Q: The target is a toxin-antitoxin system PIN family toxin component from Cyclobacteriaceae, possibly a single domain of it: MKNRAFIDTNIFLDLILDRGDFGSRVQKFLESSANRQVKLFTSVSCIQTIIYVLQKSNISPKVIRETIAKINLLVHLTQTNSEDIERAIQSEFKDLEDAILYQTAISNQCAYFITRNIKDFPKNFDKISVLLPEKF

The starting binder is a nanobody, numbered sequentially along its chain: QLQLVESGGGLVQAGGSLRLSCTASGRTYTMGWFRQGPGKEREFVARINSFALITYYADSVKGRFTISRDNAKNTLYLQMNSLKSEDTAVYYCAAERYDDSSGRYVVKSWGKGTRVTVSS

The two are predicted to dock like this:
Amino acid sequence: MKNRAFIDTNIFLDLILDRGDFGSRVQKFLESSANRQVKLFTSVSCIQTIIYVLQKSNISPKVIRETIAKINLLVHLTQTNSEDIERAIQSEFKDLEDAILYQTAISNQCAYFITRNIKDFPKNFDKISVLLPEKF
Amino acid sequence: QLQLVESGGGLVQAGGSLRLSCTASGRTYTMGWFRQGPGKEREFVARINSFALITYYADSVKGRFTISRDNAKNTLYLQMNSLKSEDTAVYYCAAERYDDSSGRYVVKSWGKGTRVTVSS
């Protein structure tokens, strides 16, 4: 039984910035995941994007380091290999960045892909369940 | 209904320090301090988010004020050092949410306020 969930970049930003109602939904998702012993994953590229966004928000380097350290305690980090890129290029995704993250999640045997952008994913994503955090 | 109760206000001489507290009756996310001086509009002082504890400060208080929180106690703090007469105001605790459409934090709940008077 695979109890592994891949977390999209915006889910972390919702958490970090308390964005709208999404931040609270992410906190509840994390609590549920801990109670259900779900292993959480994200990619190094997602971490890099989080850093970029925080820098653009004029957040100090010290605070950014502390924030990334907290995220690193929550998740296992993955890397994207060239096979993931090749599959993403050949996919029917409209957004290539989403395609790459999706293929990375599959390569890391995730059963779930957690995102706010369900409608940006193509039909027939049978290999992995693409869910909003509040639907998990 | 979320309730926010401030405490710690009082009279202090210029150069002195005060620590304000705000206890929330329920779950909060981003929390902040605002103040309203005599004859002035209410203005932002500081805010802190719930997870990353990222802090933001108004330029007028940067380096002198420190916002912090204790999530286990549902309590927000403002340590005010090197106080100046222009810091005299009613200080309000606020529970905030980030609003995607405006790109700004918006206040969802206000406390009743606590008065800080800085004498020369």
């Amino acid at each position: 039984m695979k109890n592994r969930a891949f977390i999209d970049t915006n889910i972390f930003l919702d958490l970090i910035l308390d964005r709208g109602d999404f931040g609270s939904r992410v906190q509840k998702f994390l609590e549920s995941s801990a109670n259900r012993q779900v292993k959480l994953f994200t990619s190094v590229s997602c971490i890099q994007t989080i850093i970029y966004v925080l820098q653009k928000s004029n957040i100090s380097p010290k605070v950014i380091r502390e924030t990334i350290a907290k995220i690193n305690l929550l998740v296992h980090l993955t890397q994207t290999n060239s096979e993931d890129i090749e599959r993403a290029i050949q996919s029917e995704f409209k957004d290539l960045e989403d395609a790459i993250l999706y293929q990375t999640a599959i390569s890391n045997q995730c059963a779930y892909f957690i995102t706010r952008n369900i409608k940006d994913f193509p039909k027939n994503f049978d290999k992995i369940s693409v869910l909003l955090p509040e639907k998990f | 209904q979320l309730q926010l109760v401030e405490s710690g206000g009082g009279l202090v001489q210029a150069g002195g320090s005060l620590r304000l507290s705000c206890t929330a009756s329920g779950r909060t996310y981003t929390m902040g301090w605002f103040r309203q001086g005599p004859g002035k509009e209410r203005e932002f002082v500081a805010r802190i988010n719930s997870f990353a504890l990222i802090t933001y400060y108004a330029d007028s208080v940067k380096g002198r004020f420190t916002i912090s929180r204790d999530n286990a106690k549902n309590t927000l703090y403002l340590q005010m050092n090197s106080l100046k007469s222009e810091d005299t105001a009613v200080y309000y605790c606020a529970a905030e949410r980030y609003d995607d459409s405006s790109g700004r934090y918006v206040v969802k709940s206000w406390g009743k306020g606590t008065r800080v008077t800085v004498s020369s």

A: All the structures and affinity changes that follow are computed predictions, not measurements.

Q: What happens on changing the binder's arginine 97 to glycine?

A: That is expected to reduce affinity. Arg97, in the third binding loop, forms a salt bridge with the target's Asp21 and a hydrogen bond to its Gly20 backbone. Glycine has no side chain to do either, which may be why the candidate has no reliably predicted binding mode. The starting design remains the baseline.

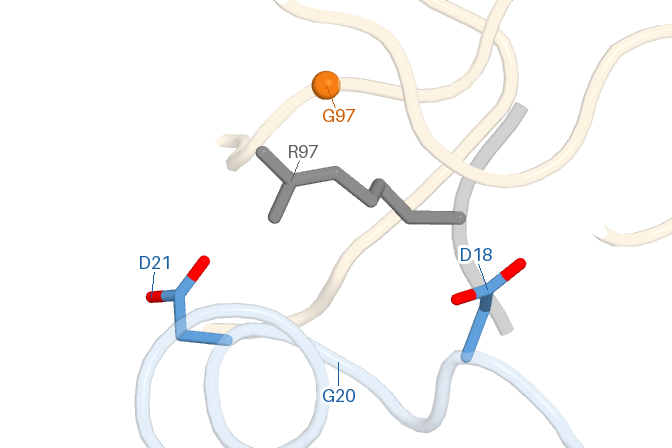
Binder arginine 97 (gray) to glycine (orange), overlaid on the baseline pose, with target Asp18, Gly20 and Asp21 in blue. These views use one predicted model apiece and draw its polar contacts as dashes; only those that persist from model to model count as bonds in the text.

Q: And serine 50 to threonine, in the second loop?

A: Affinity is expected to fall, so serine stays. Ser50 hydrogen-bonds to the target's Asp18 and Gln27. Threonine keeps a hydroxyl but adds a methyl group that may crowd this polar spot, though the complex is too uncertain to confirm that.

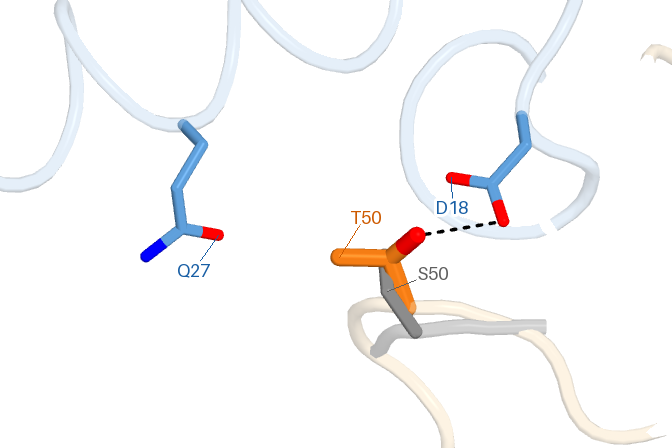
Serine 50 to threonine, beside target Asp18 and Gln27.

Q: What about its neighbor, asparagine 49 to aspartate?

A: This replacement is expected to reduce affinity sharply and is dropped. Asn49 only grazes the target's Ile16, Leu17 and Asp18. The candidate cannot be placed with confidence, but repulsion between the new negative charge and target Asp18 is a plausible cause.

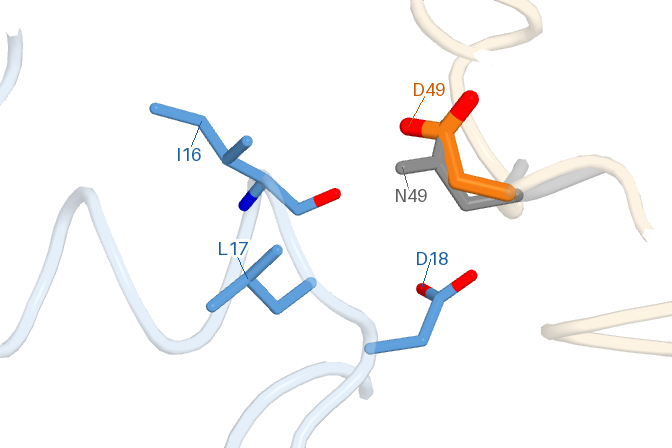
Asparagine 49 to aspartate, overlaid on the baseline pose, near target Ile16, Leu17 and Asp18.

Q: In the first loop, how does tyrosine 29 to asparagine fare?

A: Predicted affinity is about unchanged, and the baseline keeps tyrosine. Its ring rests against the target's Asp18, Ser24 and Gln27, whereas the smaller asparagine packs only against Asp18. Hydrogen bonds from binder Ala52, Arg97 and Tyr98 also disappear, so the contacts do not explain why the cost is negligible.

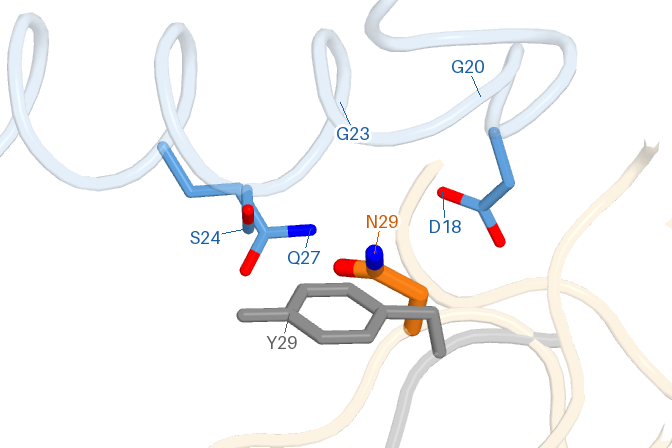
Tyrosine 29 to asparagine, with target residues including Asp18, Ser24 and Gln27.

Q: Suppose threonine 30 to isoleucine comes together with aspartate 100 to glutamate?

A: The pair is expected to leave affinity much the same and is not adopted. Ile30 still lies against the target's Asp18 but loses threonine's hydrogen bonds to it. Glu100 reaches target Gly20 and Phe22, where Asp100 merely brushes target Arg19. A loss and a gain might cancel, but their separate effects are unknown.

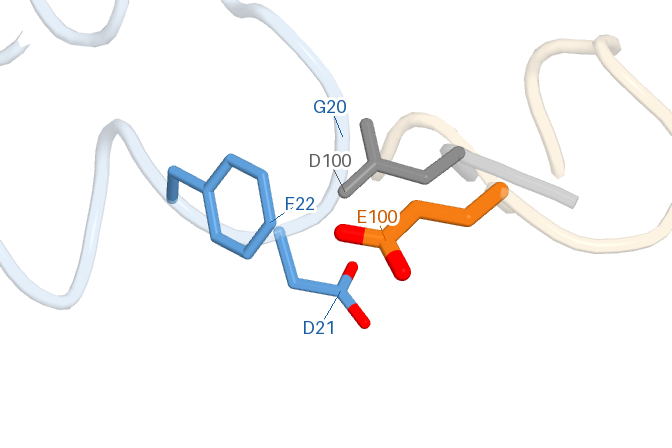
Aspartate 100 to glutamate near target Gly20, Asp21 and Phe22, with the earlier binder overlaid on the new pose.

Q: What does glycine 103 to phenylalanine do, in the third loop?

A: It is expected to enhance affinity greatly. Gly103 has no steady contact, while the phenylalanine ring packs against the target's Val53 and Lys56, probably covering the valine and the lysine's hydrocarbon stem.

The binder also shifts. Its Tyr29 gains a hydrogen bond to target Asp21, and its Phe51 and Tyr56 meet target Gly23 and Ile59, respectively. Losses include binder Arg27's salt bridge to target Glu31 and binder Ser50's hydrogen bond to target Gln27. This candidate becomes the baseline.

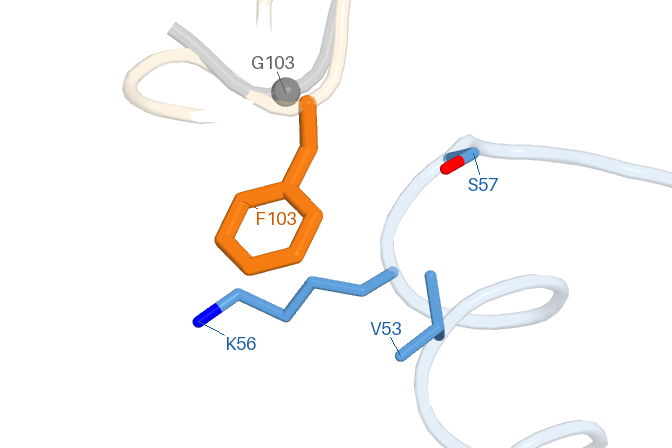
Glycine 103 to phenylalanine near target Val53, Lys56 and Ser57, with the earlier binder overlaid on the new pose.

Q: How about leucine 53 to isoleucine?

A: No appreciable change in affinity is expected, so leucine remains. Leu53 has no consistent partner in this pose, and isoleucine only skims the target's Lys70. Exchanging similar hydrophobic side chains seems to matter little here.

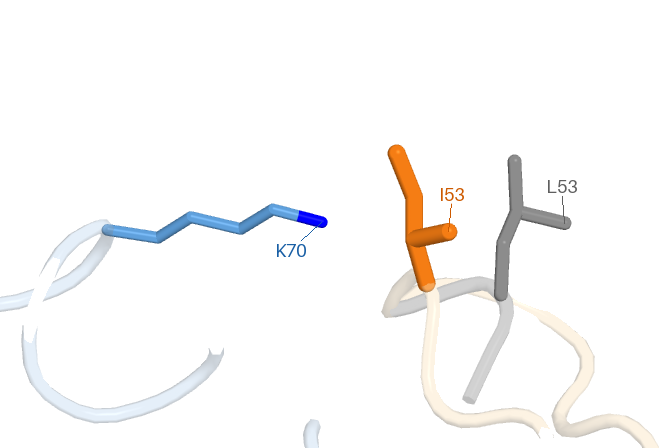
Leucine 53 to isoleucine, near target Lys70.

Q: And tyrosine 98 to glutamine?

A: That is expected to reduce affinity, and it is not kept. Tyr98 lies against the target's Leu17 and Arg19 and hydrogen-bonds to its Ser57. Glutamine retains the Arg19 contact and makes a backbone hydrogen bond with target Gly20, but loses Leu17 and Ser57. The binder moves too, recovering its salt bridge to target Glu31 while giving up contacts that arrive with Phe103.

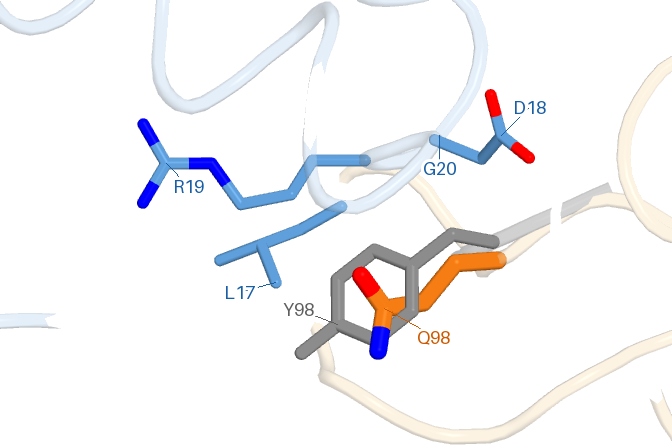
Tyrosine 98 to glutamine beside target Leu17 through Gly20, with the earlier binder overlaid on the new pose.

Q: What about tyrosine 98 to phenylalanine?

A: A large reduction in affinity is expected, so tyrosine stays. The ring still packs against the target's Leu17 and Arg19, and it meets target Ser57 without being able to hydrogen-bond to it. Binder Arg97 also loses its bond to target Gly20. Both replacements at 98 remove the Ser57 bond, suggesting that the hydroxyl matters, although the contacts do not settle why phenylalanine costs more.

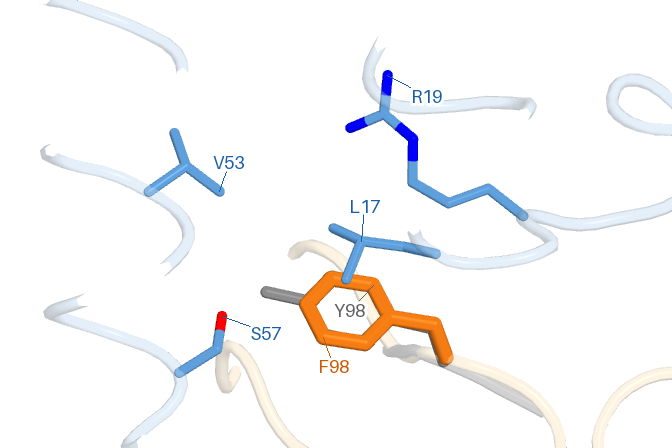
Tyrosine 98 to phenylalanine, with target Leu17, Arg19, Val53 and Ser57.

Q: How does arginine 104 to phenylalanine compare with the baseline?

A: It is expected to reduce affinity substantially and is set aside. Arg104 hydrogen-bonds to the backbone of the target's Lys56, which a phenyl ring cannot do. Losing that link beside binder Phe103 may unsettle the loop, but there is no dependable structure of this complex to inspect.

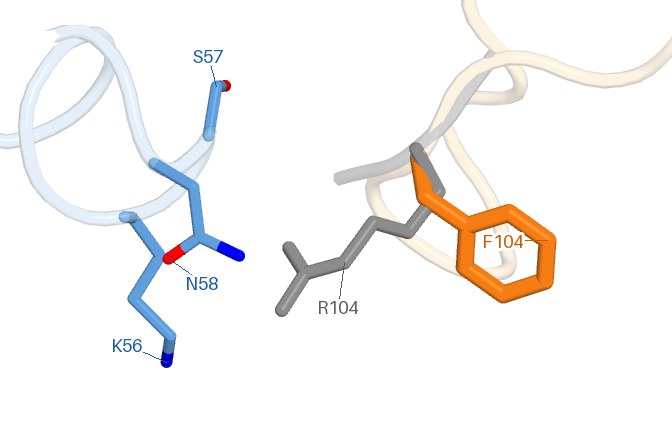
Arginine 104 to phenylalanine, overlaid on the baseline pose, near target Lys56, Ser57 and Asn58.

Q: What comes of asparagine 49 to threonine?

A: This is expected to enhance affinity, and Thr49 joins Phe103 in the baseline. Asn49 hydrogen-bonds to the backbone of the target's Ile16 and packs against its Asp18, while threonine touches both only lightly. Binder Arg97 also stops packing against target Gly20. These contacts do not explain the gain; a compact, uncharged side chain may simply fit more comfortably.

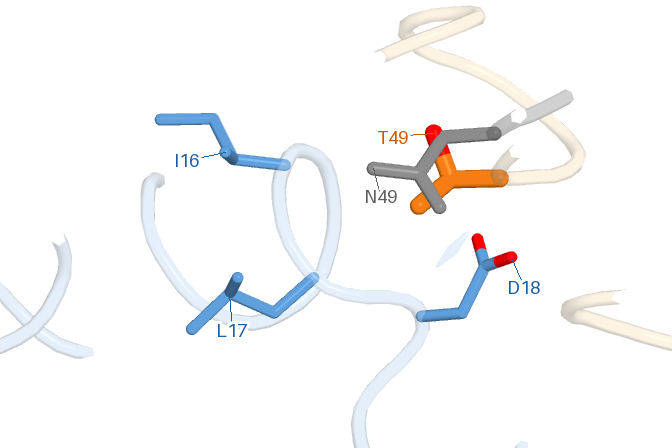
Asparagine 49 to threonine, beside target Ile16, Leu17 and Asp18.

Q: What if threonine 49 to tyrosine is combined with arginine 97 to serine?

A: Together they are expected to reduce affinity greatly, and neither is retained. Tyrosine puts a bulky ring where Thr49 just reaches the target's Ile16 and Asp18. Serine removes the long, charged side chain that bonds to target Gly20 and Asp21. Either could be responsible, and the candidate's placement is uncertain.

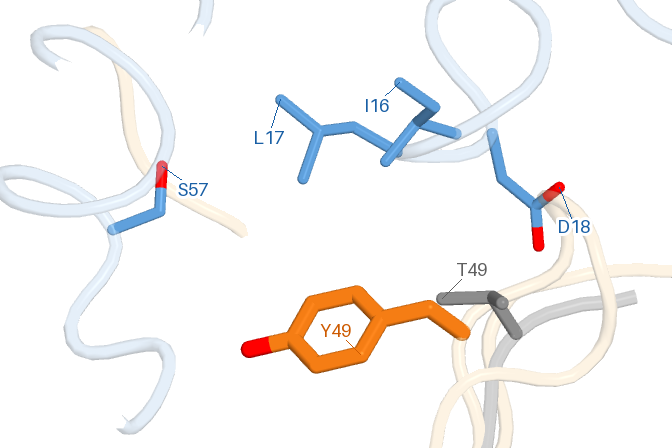
Threonine 49 to tyrosine, overlaid on the baseline pose, with target Ile16, Leu17, Asp18 and Ser57.

Q: And aspartate 100 to alanine, with phenylalanine 103 to glycine?

A: Affinity is expected to drop steeply, so the baseline stands. Asp100's salt bridge to the target's Arg19 goes, as does Phe103's packing against target Val53 and Lys56. Neither new residue holds a contact, and the binder shifts. The earlier result at 103 suggests that losing the ring contributes, but alanine's share cannot be separated.

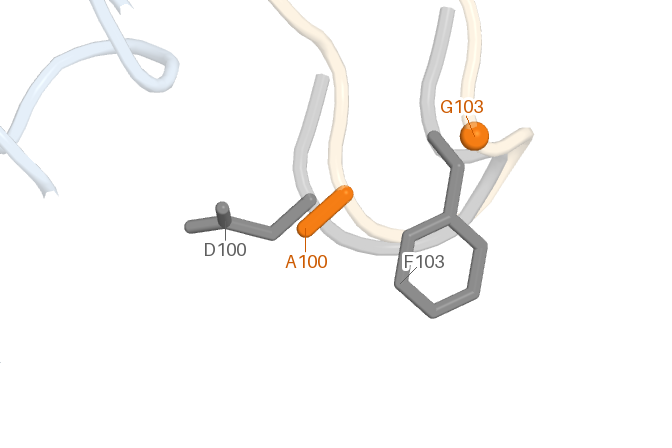
Phenylalanine 103 to glycine and aspartate 100 to alanine, with the earlier binder overlaid on the new pose.

Q: How do threonine 49 to serine and phenylalanine 51 to serine fare together?

A: They are expected to reduce affinity and are not carried forward. Phe51 spreads across the target's Leu15, Gly23, Ser24 and Gln27, whereas Ser51 scarcely reaches Leu15 and Gln27. Ser49 sits more snugly against target Asp18 than threonine does, while binder Tyr29 loses its packing there. The missing ring is a plausible cause, though neither replacement is isolated.

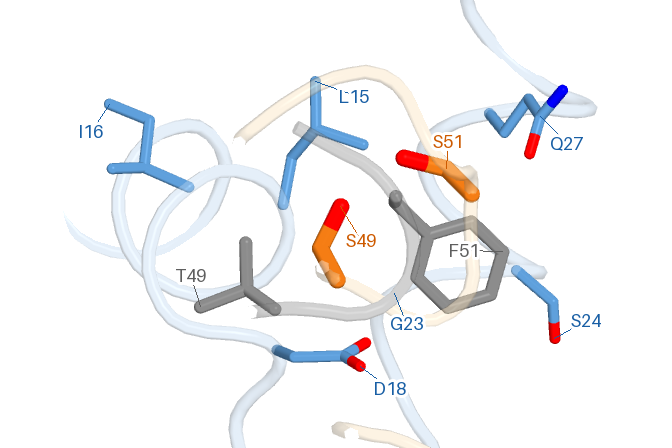
Phenylalanine 51 to serine and threonine 49 to serine, with target Leu15, Ile16, Asp18, Gly23, Ser24 and Gln27.

Q: What does leucine 53 to isoleucine do on the present baseline?

A: Expected affinity again holds about level, and leucine is kept. This time isoleucine packs against the target's Leu15 and Ile16, where leucine has no steady contact. An added hydrophobic contact does not necessarily bring a predicted gain.

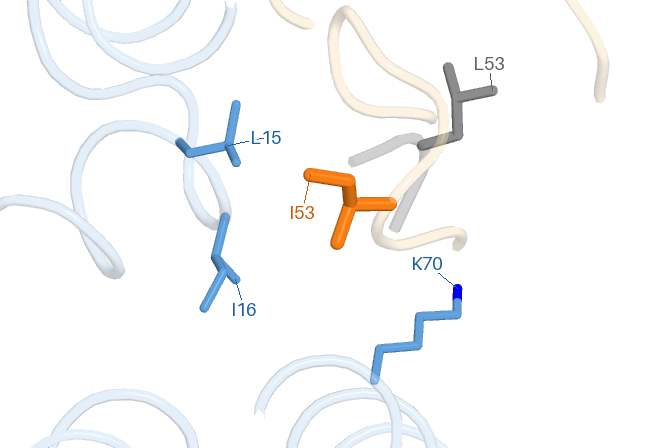
Leucine 53 to isoleucine, with target Leu15, Ile16 and Lys70.

Q: What about tyrosine 105 to leucine?

A: The replacement is expected to reduce affinity severely and is discarded. Tyr105 hydrogen-bonds to the backbone of the target's Leu17, and leucine has neither the reach nor the hydroxyl to do so. No convincing binding mode emerges, consistent with tyrosine acting as an anchor.

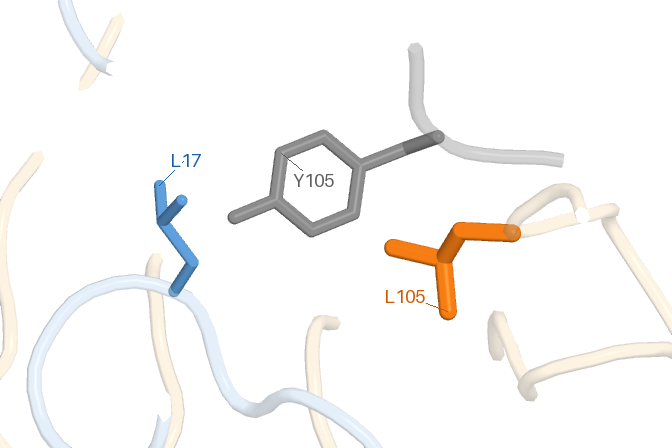
Tyrosine 105 to leucine, overlaid on the baseline pose, beside target Leu17.

Q: And serine 50 to arginine?

A: Reduced affinity is expected, so serine remains. Arginine preserves the backbone hydrogen bond to the target's Asp18 but loses the side-chain one. Binder Thr30 loses its backbone bond to that aspartate, and binder Arg97 its bond to target Gly20, although binder Leu53 gains packing against target Leu15 and Ile16. Taken with the threonine result, this suggests that position 50 suits a very small hydrogen-bond donor.

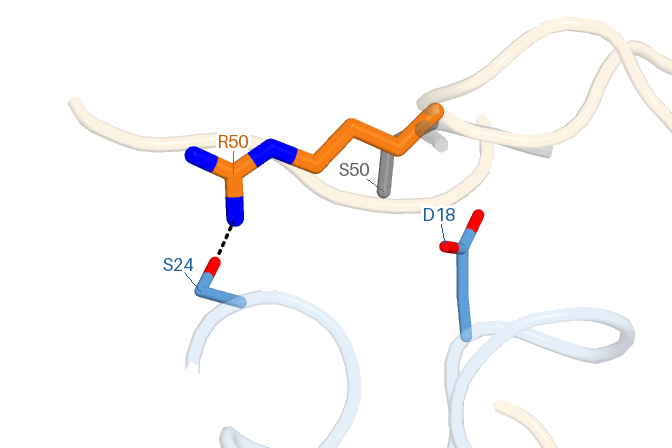
Serine 50 to arginine, near target Asp18 and Ser24.

Q: What happens with threonine 55 to isoleucine plus aspartate 100 to glutamate?

A: This candidate is expected to enhance affinity and becomes the baseline. Position 55 only grazes the target's Val63 with either side chain. The longer Glu100 keeps aspartate's salt bridge to target Arg19, packs against that residue and adds a bridge to target Arg116. Binder Leu53 also settles against target Leu15 and Ile16, and binder Arg97 against target Gly20.

Glutamate's reach is an appealing explanation, but neither replacement can take the credit alone. Its earlier pairing with Ile30, on a different baseline, is neutral.

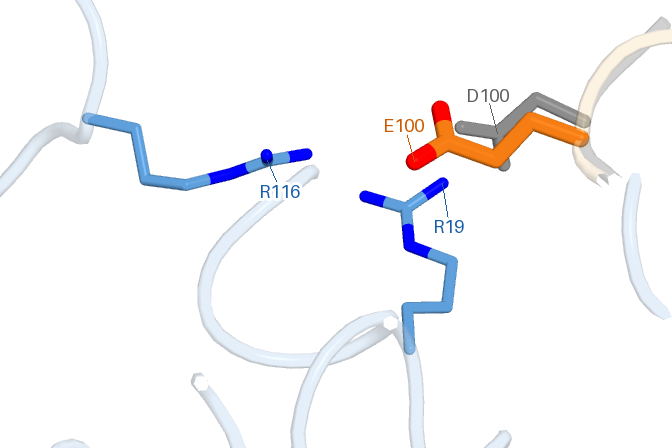
Aspartate 100 to glutamate, with target Arg19 and Arg116.

Q: Which design comes out best overall?

A: The one carrying asparagine 49 to threonine, threonine 55 to isoleucine, aspartate 100 to glutamate and glycine 103 to phenylalanine. Together these are expected to enhance affinity greatly over the start, and the interface is predicted with confidence.

Its sequence is: QLQLVESGGGLVQAGGSLRLSCTASGRTYTMGWFRQGPGKEREFVARITSFALIIYYADSVKGRFTISRDNAKNTLYLQMNSLKSEDTAVYYCAAERYDESSFRYVVKSWGKGTRVTVSS

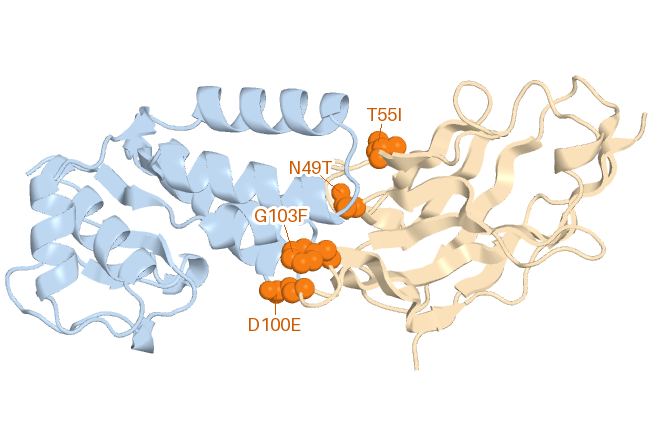
The whole final complex, with the target pale blue, the binder pale orange and the side chains that differ from the start as orange spheres.

Q: So what does this target want from a binder?

A: The predictions favor a polar grip on the target's stretch from Leu17 to Asp21. The binder's small Thr30 and Ser50 hydrogen-bond to target Asp18, with a compact, neutral Thr49 alongside. Binder Arg97 and Tyr105 bond to the backbone of this stretch, and binder Tyr98 lies against it while bonding to target Ser57.

Around that core, they favor aromatic packing: binder Phe103 against target Val53 and Lys56, the clearest single gain, and probably binder Phe51 against target Leu15 and the helix bearing Gly23, Ser24 and Gln27. The binder's hydrophobic Leu53 and Ile54 cover target Ile16. Binder Glu100 appears to suit target Arg19 and Arg116, though its predicted benefit appears only alongside Ile55.

On the binder, the predictions disfavor a negative charge at 49, enlarging Ser50, stripping the ring from 103, and replacing the hydrogen-bonding side chains at 97, 98, 104 or 105, even with something as similar as phenylalanine for Tyr98.